Q: The target is an anti-sigma regulatory factor from Actinomycetes: MTGHEPATVTRLSRPDIDITVPADGAYLSVLRTAAAGLAARLDFTLDDIEDLRVAVDEACSILLAQASDGRLRCTFTVSDASLTVAARVPSHDPRPPTQDGFAWTVLTALATKVEVKVVSPSTGGHDLVICLTHARSTDPAS

The starting antibody Fv is: VH: QVQLVQSGAEVKKPGASVKVSCKAFGYNFLESIIHWVRQAPGQGLEWVGWIIPSLDRTNYAQKFQGRVTMTRDTSISTAYMELSRLRSDDTAVYYCARLSNVARNLDIWGQGTMVTVSS VL: DIQMTQSPSSVSASVGDRVTIACRASESVGNLLNWYQQRPGKAPQLLIYAATNLESGVPSRFSGSGSGTDFTLTINSLQPEDFATYYCQQALGRPFTFGGGTKLEIK

Computed backbone of the complex, before any changes:
Amino acid sequence: MTGHEPATVTRLSRPDIDITVPADGAYLSVLRTAAAGLAARLDFTLDDIEDLRVAVDEACSILLAQASDGRLRCTFTVSDASLTVAARVPSHDPRPPTQDGFAWTVLTALATKVEVKVVSPSTGGHDLVICLTHARSTDPAS
Amino acid sequence: QVQLVQSGAEVKKPGASVKVSCKAFGYNFLESIIHWVRQAPGQGLEWVGWIIPSLDRTNYAQKFQGRVTMTRDTSISTAYMELSRLRSDDTAVYYCARLSNVARNLDIWGQGTMVTVSS
Amino acid sequence: DIQMTQSPSSVSASVGDRVTIACRASESVGNLLNWYQQRPGKAPQLLIYAATNLESGVPSRFSGSGSGTDFTLTINSLQPEDFATYYCQQALGRPFTFGGGTKLEIK
Repeated sequence: MTGHEPATVTRLSRPDIDITVPADGAYLSVLRTAAAGLAARLDFTLDDIEDLRVAVDEACSILLAQASDGRLRCTFTVSDASLTVAARVPSHDPRPPTQDGFAWTVLTALATKVEVKVVSPSTGGHDLVICLTHARSTDPAS
Repeated sequence: QVQLVQSGAEVKKPGASVKVSCKAFGYNFLESIIHWVRQAPGQGLEWVGWIIPSLDRTNYAQKFQGRVTMTRDTSISTAYMELSRLRSDDTAVYYCARLSNVARNLDIWGQGTMVTVSS
Repeated sequence: DIQMTQSPSSVSASVGDRVTIACRASESVGNLLNWYQQRPGKAPQLLIYAATNLESGVPSRFSGSGSGTDFTLTINSLQPEDFATYYCQQALGRPFTFGGGTKLEIK
């Protein structure tokens, strides 16, 4: 018996970066900087890096508008040619993150893939999650 | 009423540049994405690119990369598309269109700007 | 790039006829498929979004169907104002590609 993690957790790669800040817009610059820094190390183009920074900012802004008090957690996971960011806030309301309006429009224009989730643990409360993936451009233009 | 109004027709020689304007009325220009689409005479619609006016961020179709520049002036709610090094196959009607914030579609179109490139 | 293929390229029909226009994507676009109507000398206008949803003010004789790679626009009981060119467009990938168009002409 492995003895430590549920089967669903043991199927996931551990994130490369895991950052938790207060659920407050004042801390979004930390998350944008982390996204840009990781993407730069992974040879993303400047345009890809800027698109990712804006996508992270928009995703977090959507979540903060629906967050209860607490923490904003962002995990960053690298795959071969993409970066996945999962942003998460606590909420008293099980309704999913809003999927209309300008912030959502920008997020889906700049990210390769966007998914939303609500996680409702047995201990009560809800976590609202936006998971975005941005693929590195393969254009030979540089 | 919500509308996009474009600048008038242009006649240009090969090698010149053209700049088409698109002025927004009746909605918040800073809460929109503007697409540019062209149509050669007797041909179909071809996507050129988009601009996010609030961020001054652009994305261009590969075919136009290096020849197109999309800009905006937020103080007058106006988007611009400039196409350089014009050639005869750039002759087309150029449309601006707003991307809907509810679904991914172009819900408001400008009237179009005819650009003719001839010797 | 995601290629969009429309068929037929043109069709002649009479007022009161039913017309069906097909659109095929080179890869799955889910339901991110729009239809536009363009009357001669006018800008395109949104007709159907997300494959099946009629834009506000569009008559119920228009309907859209399909998902993935194969889509159809159906016009029941054609009216004189329906003689126009129709375009599909995928909204999944960049560039946002259009089909080649289908010109609907009066017989």

A: Every structure and outcome here is a computed prediction, not a laboratory measurement.

Q: With each chain numbered sequentially, what does heavy-chain Ile33→Pro do?

A: Predicted affinity falls sharply from the starting design. The isoleucine, in CDR-H1, rests against target Thr105, and the variant cannot be placed reliably. Proline may both remove that packing and distort the backbone.

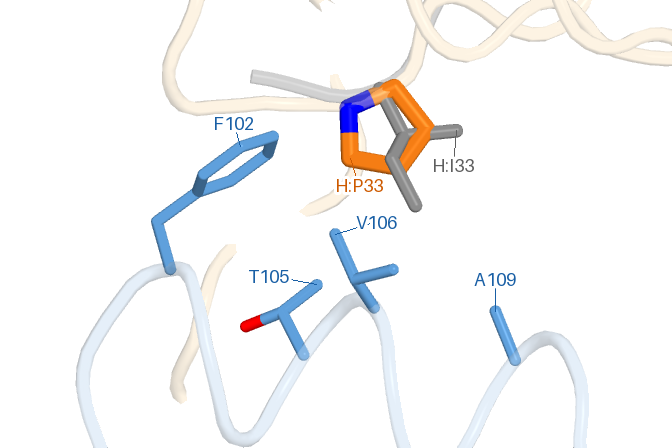
Heavy-chain Ile33→Pro overlaid on the earlier pose, with the old side chain gray, the new one orange, and target Phe102, Thr105, Val106 and Ala109 blue. Here and below, any dashes link polar atoms that lie close in one sampled model; only those that persist from model to model count as bonds in the text.

Q: What about heavy-chain Leu30→His?

A: It is predicted to be harmless, but brings no gain and is not kept. Either residue at this CDR-H1 position only grazes target Phe102.

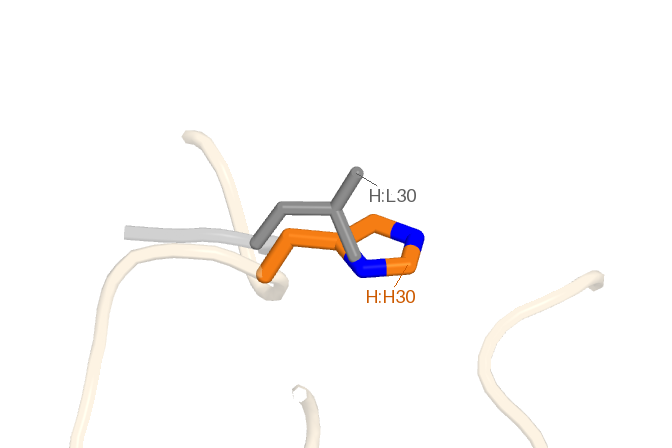
Heavy-chain Leu30→His, with no target residue near enough to draw.

Q: And heavy-chain Asn101→His / light-chain Arg94→Tyr?

A: Predicted binding is weaker. The CDR-H3 asparagine lies against target Gly101, shares a backbone hydrogen bond with it, and also hydrogen-bonds to target Thr105. The CDR-L3 arginine only brushes the target, including Asp51 and Leu110. The variant's position is uncertain, and neither substitution can be blamed alone.

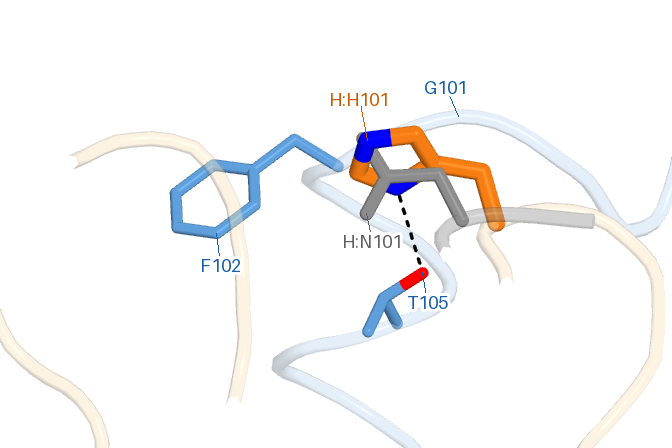
Heavy-chain Asn101→His beside target Gly101, Phe102 and Thr105.

Q: How does heavy-chain Asn101→Asp fare?

A: It is predicted to be very harmful, leaving no dependable binding arrangement. Aspartate has asparagine's shape but is charged and lacks its hydrogen-bond donor, which suggests that the spot by target Gly101 and Thr105 prefers the neutral amide.

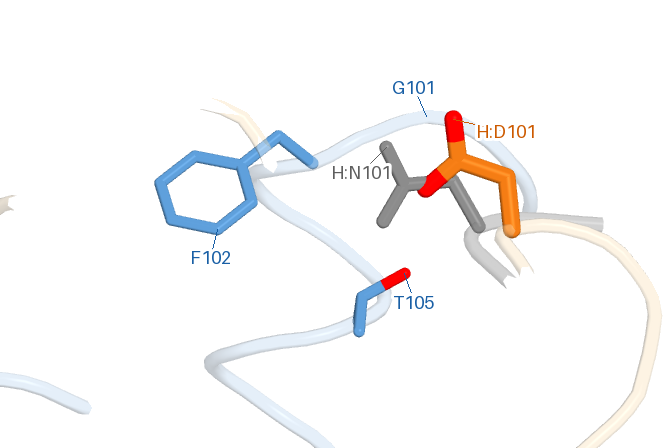
Heavy-chain Asn101→Asp overlaid on the earlier pose, with target Gly101, Phe102 and Thr105.

Q: What happens with heavy-chain Leu99→Pro / Arg104→Gln?

A: Predicted affinity holds about level, so the start remains the running best. In CDR-H3, proline gives up most of leucine's contact with target Thr105. Glutamine hydrogen-bonds to that residue's backbone and to target Thr108, which arginine only skimmed.

Elsewhere, light-chain Leu92 meets target Lys113 and light-chain Arg94 bonds to the backbone of target Leu110, while heavy-chain Glu31 loses its packing against target Phe102. The gains and losses seem to cancel.

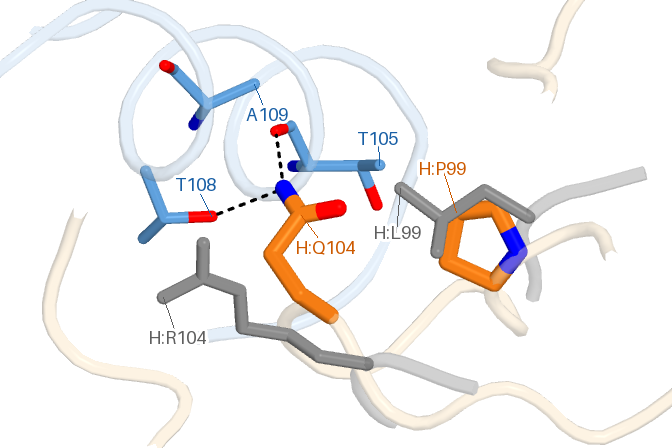
Heavy-chain Leu99→Pro / Arg104→Gln with target Thr105, Thr108 and Ala109.

Q: What about heavy-chain Ser54→Phe?

A: Predicted affinity falls. This CDR-H2 serine sits at the edge of target Phe102, and the variant has no well-defined placement. A bulky ring may not fit there.

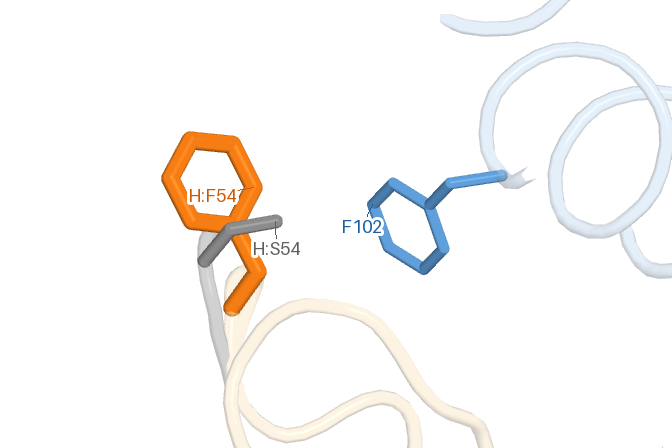
Heavy-chain Ser54→Phe near target Phe102.

Q: And heavy-chain Asn101→Phe?

A: Predicted binding is much weaker, with no trustworthy model of the complex. A phenyl ring cannot replace asparagine's hydrogen bond to target Thr105, and it may crowd the backbone pairing with target Gly101.

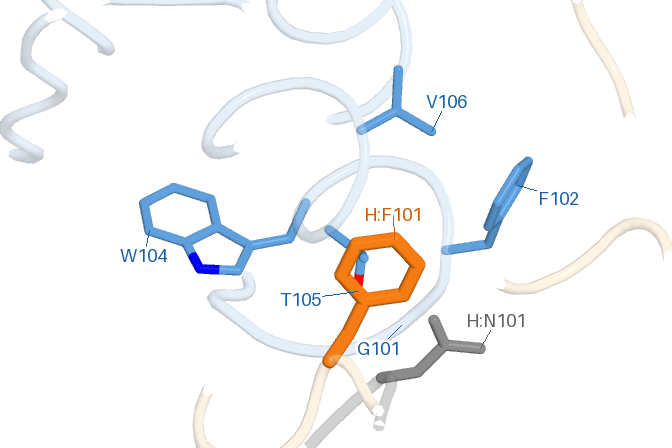
Heavy-chain Asn101→Phe overlaid on the earlier pose, among target Gly101, Phe102, Trp104, Thr105 and Val106.

Q: What does heavy-chain Ser32→His do?

A: Predicted affinity rises sharply, and this variant becomes the running best. Serine and histidine at this CDR-H1 position both make only glancing contact with target Phe102, and neighbouring heavy-chain Glu31 loses its packing against that ring. The contacts do not explain the gain.

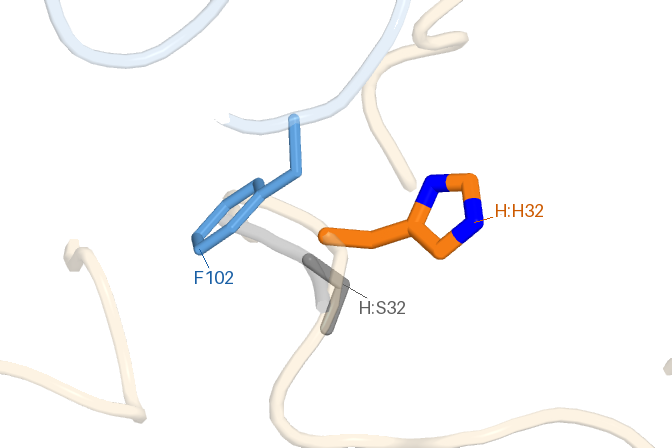
Heavy-chain Ser32→His near target Phe102.

Q: On that background, how does heavy-chain Glu31→Pro fare?

A: The substitution is predicted to be very harmful. The glutamate now hardly reaches target Phe102, yet the variant cannot be positioned with confidence. Proline's rigid backbone may disturb the shape of CDR-H1.

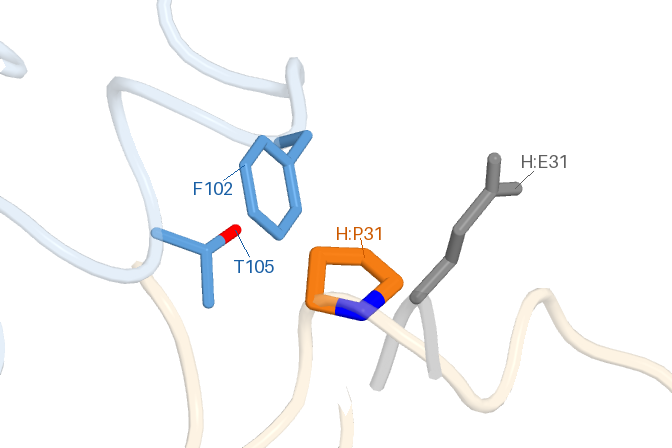
Heavy-chain Glu31→Pro with target Phe102 and Thr105.

Q: And heavy-chain Glu31→Arg / Arg57→His?

A: Predicted binding is far weaker, and the binding geometry is unresolved. Heavy-chain Arg57, in CDR-H2, forms a salt bridge with target Asp51 that a shorter, mostly neutral histidine is unlikely to keep. The charge reversal in CDR-H1 could also contribute, and the two effects cannot be separated.

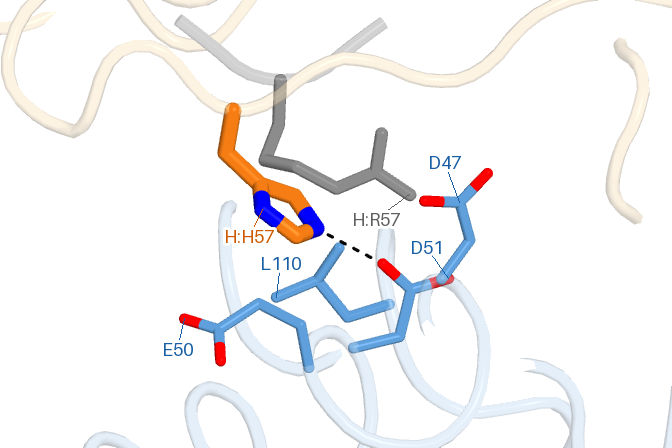
Heavy-chain Arg57→His with target Asp47, Glu50, Asp51 and Leu110.

Q: What happens with heavy-chain Ile52→Gln?

A: Predicted affinity falls steeply. This CDR-H2 isoleucine nestles against target Leu110, whereas the variant finds no reliable fit. A polar amide probably suits that hydrophobic helix surface poorly.

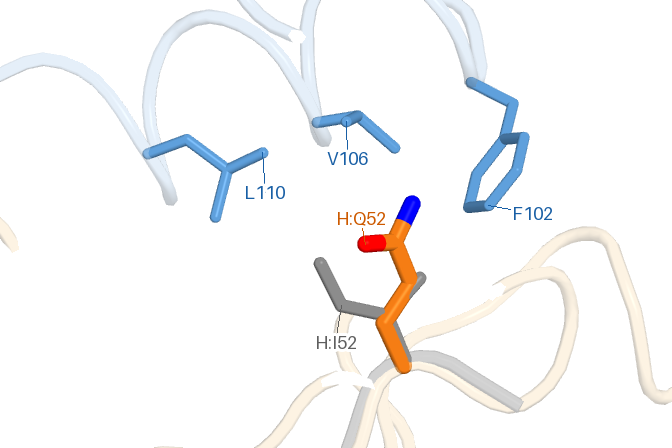
Heavy-chain Ile52→Gln overlaid on the earlier pose, facing target Phe102, Val106 and Leu110.

Q: What about heavy-chain Leu55→Tyr?

A: It is predicted to be helpful, and joins heavy-chain His32 in the running best. The CDR-H2 leucine only brushes target Val54 and Val106. Tyrosine packs against both and against target Glu58, to which it also hydrogen-bonds. Its larger ring and polar tip appear to suit a hydrophobic patch with an acidic rim.

Meanwhile, heavy-chain Arg57 gains a hydrogen bond to the backbone of target Asp47, and heavy-chain Arg104 loses packing against target Thr108.

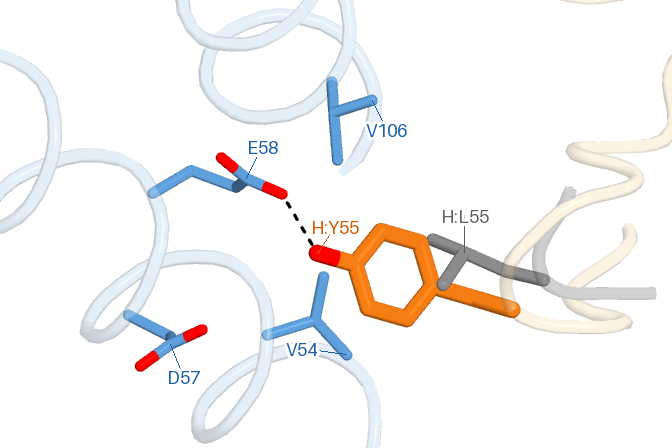
Heavy-chain Leu55→Tyr with target Val54, Asp57, Glu58 and Val106.

Q: How does heavy-chain Ile52→Gly fare?

A: Predicted binding is much weaker. In the running best, the isoleucine contacts target Phe102, Val106 and Leu110, and without it no convincing complex emerges. Together with the glutamine variant, this suggests that the position needs hydrophobic bulk.

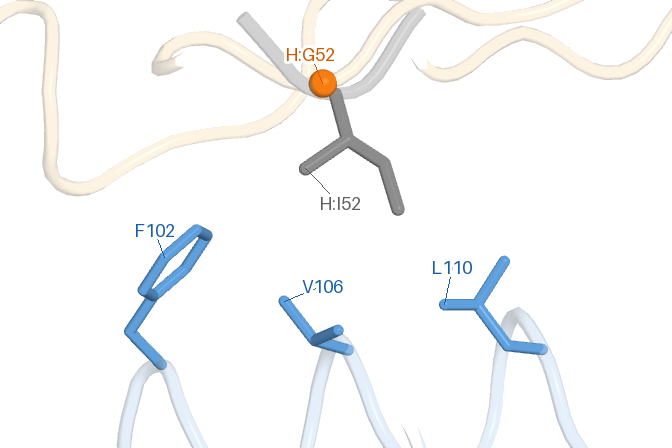
Heavy-chain Ile52→Gly overlaid on the earlier pose, facing target Phe102, Val106 and Leu110.

Q: And heavy-chain Asn101→Gln?

A: Predicted affinity falls a long way. Glutamine keeps the backbone bond with target Gly101 and the packing against target Gly101 and Phe102, but loses the hydrogen bond to target Thr105. Heavy-chain Tyr55 and Arg57 also stop packing against target Glu58 and Glu50, respectively, although heavy-chain Arg104 regains target Thr108. An amide alone seems insufficient, and asparagine's shorter reach probably matters too.

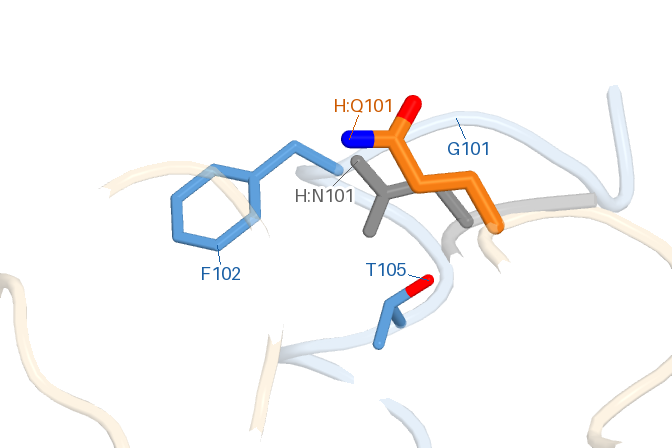
Heavy-chain Asn101→Gln beside target Gly101, Phe102 and Thr105.

Q: What does heavy-chain Arg104→Lys / light-chain Pro95→Thr do?

A: Predicted binding is stronger, and both substitutions are kept. Lysine hydrogen-bonds to target Thr108, which arginine only grazed. Neither proline nor threonine in CDR-L3 makes steady target contact, but adjacent light-chain Arg94 gains a salt bridge with target Asp51. Replacing proline may let that loop adjust, though neither substitution can take the credit alone.

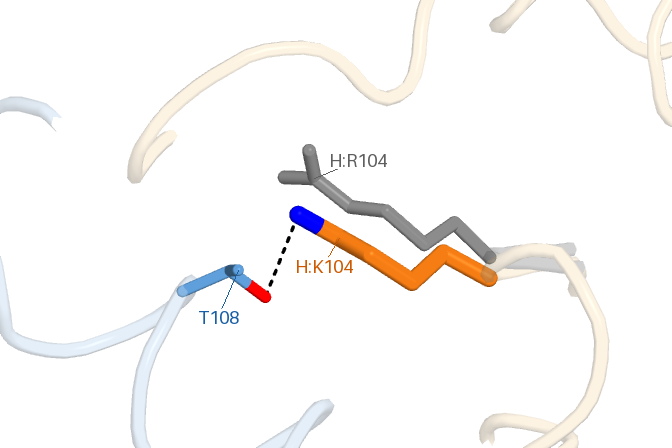
Heavy-chain Arg104→Lys near target Thr108.

Q: Which design is best overall?

A: The one carrying heavy-chain Ser32→His / Leu55→Tyr / Arg104→Lys and light-chain Pro95→Thr. Its predicted binding is far stronger than the start's, and its interface is modelled with confidence.

Its sequence is: VH: QVQLVQSGAEVKKPGASVKVSCKAFGYNFLEHIIHWVRQAPGQGLEWVGWIIPSYDRTNYAQKFQGRVTMTRDTSISTAYMELSRLRSDDTAVYYCARLSNVAKNLDIWGQGTMVTVSS VL: DIQMTQSPSSVSASVGDRVTIACRASESVGNLLNWYQQRPGKAPQLLIYAATNLESGVPSRFSGSGSGTDFTLTINSLQPEDFATYYCQQALGRTFTFGGGTKLEIK

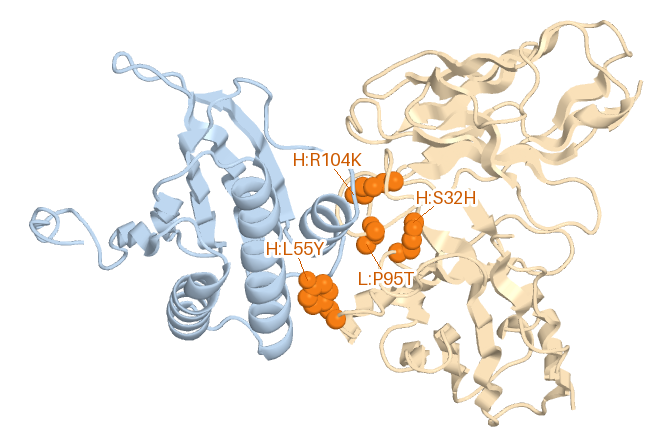
The final complex, with the target pale blue, the binder pale orange and the side chains that differ from the start as orange spheres.

Q: What does this target want from a binder?

A: The predictions favor hydrophobic cover for the target helix running from Phe102 to Leu110, supplied by heavy-chain Ile33, Trp50, Ile52 and Leu99. They particularly favor the short, neutral amide of heavy-chain Asn101 beside target Gly101 and Thr105.

On the target's acidic helix, they favor a hydrogen-bonding aromatic, heavy-chain Tyr55, by target Val54 and Glu58, and positive charge from heavy-chain Arg57 and light-chain Arg94 by target Asp51. Heavy-chain His32 is favored for unclear reasons, and heavy-chain Lys104, bonding to target Thr108, is favored together with light-chain Thr95.

They argue against proline at heavy-chain positions 31 and 33, a polar or missing side chain at heavy-chain 52, phenylalanine at heavy-chain 54, and charged or larger replacements for heavy-chain Asn101.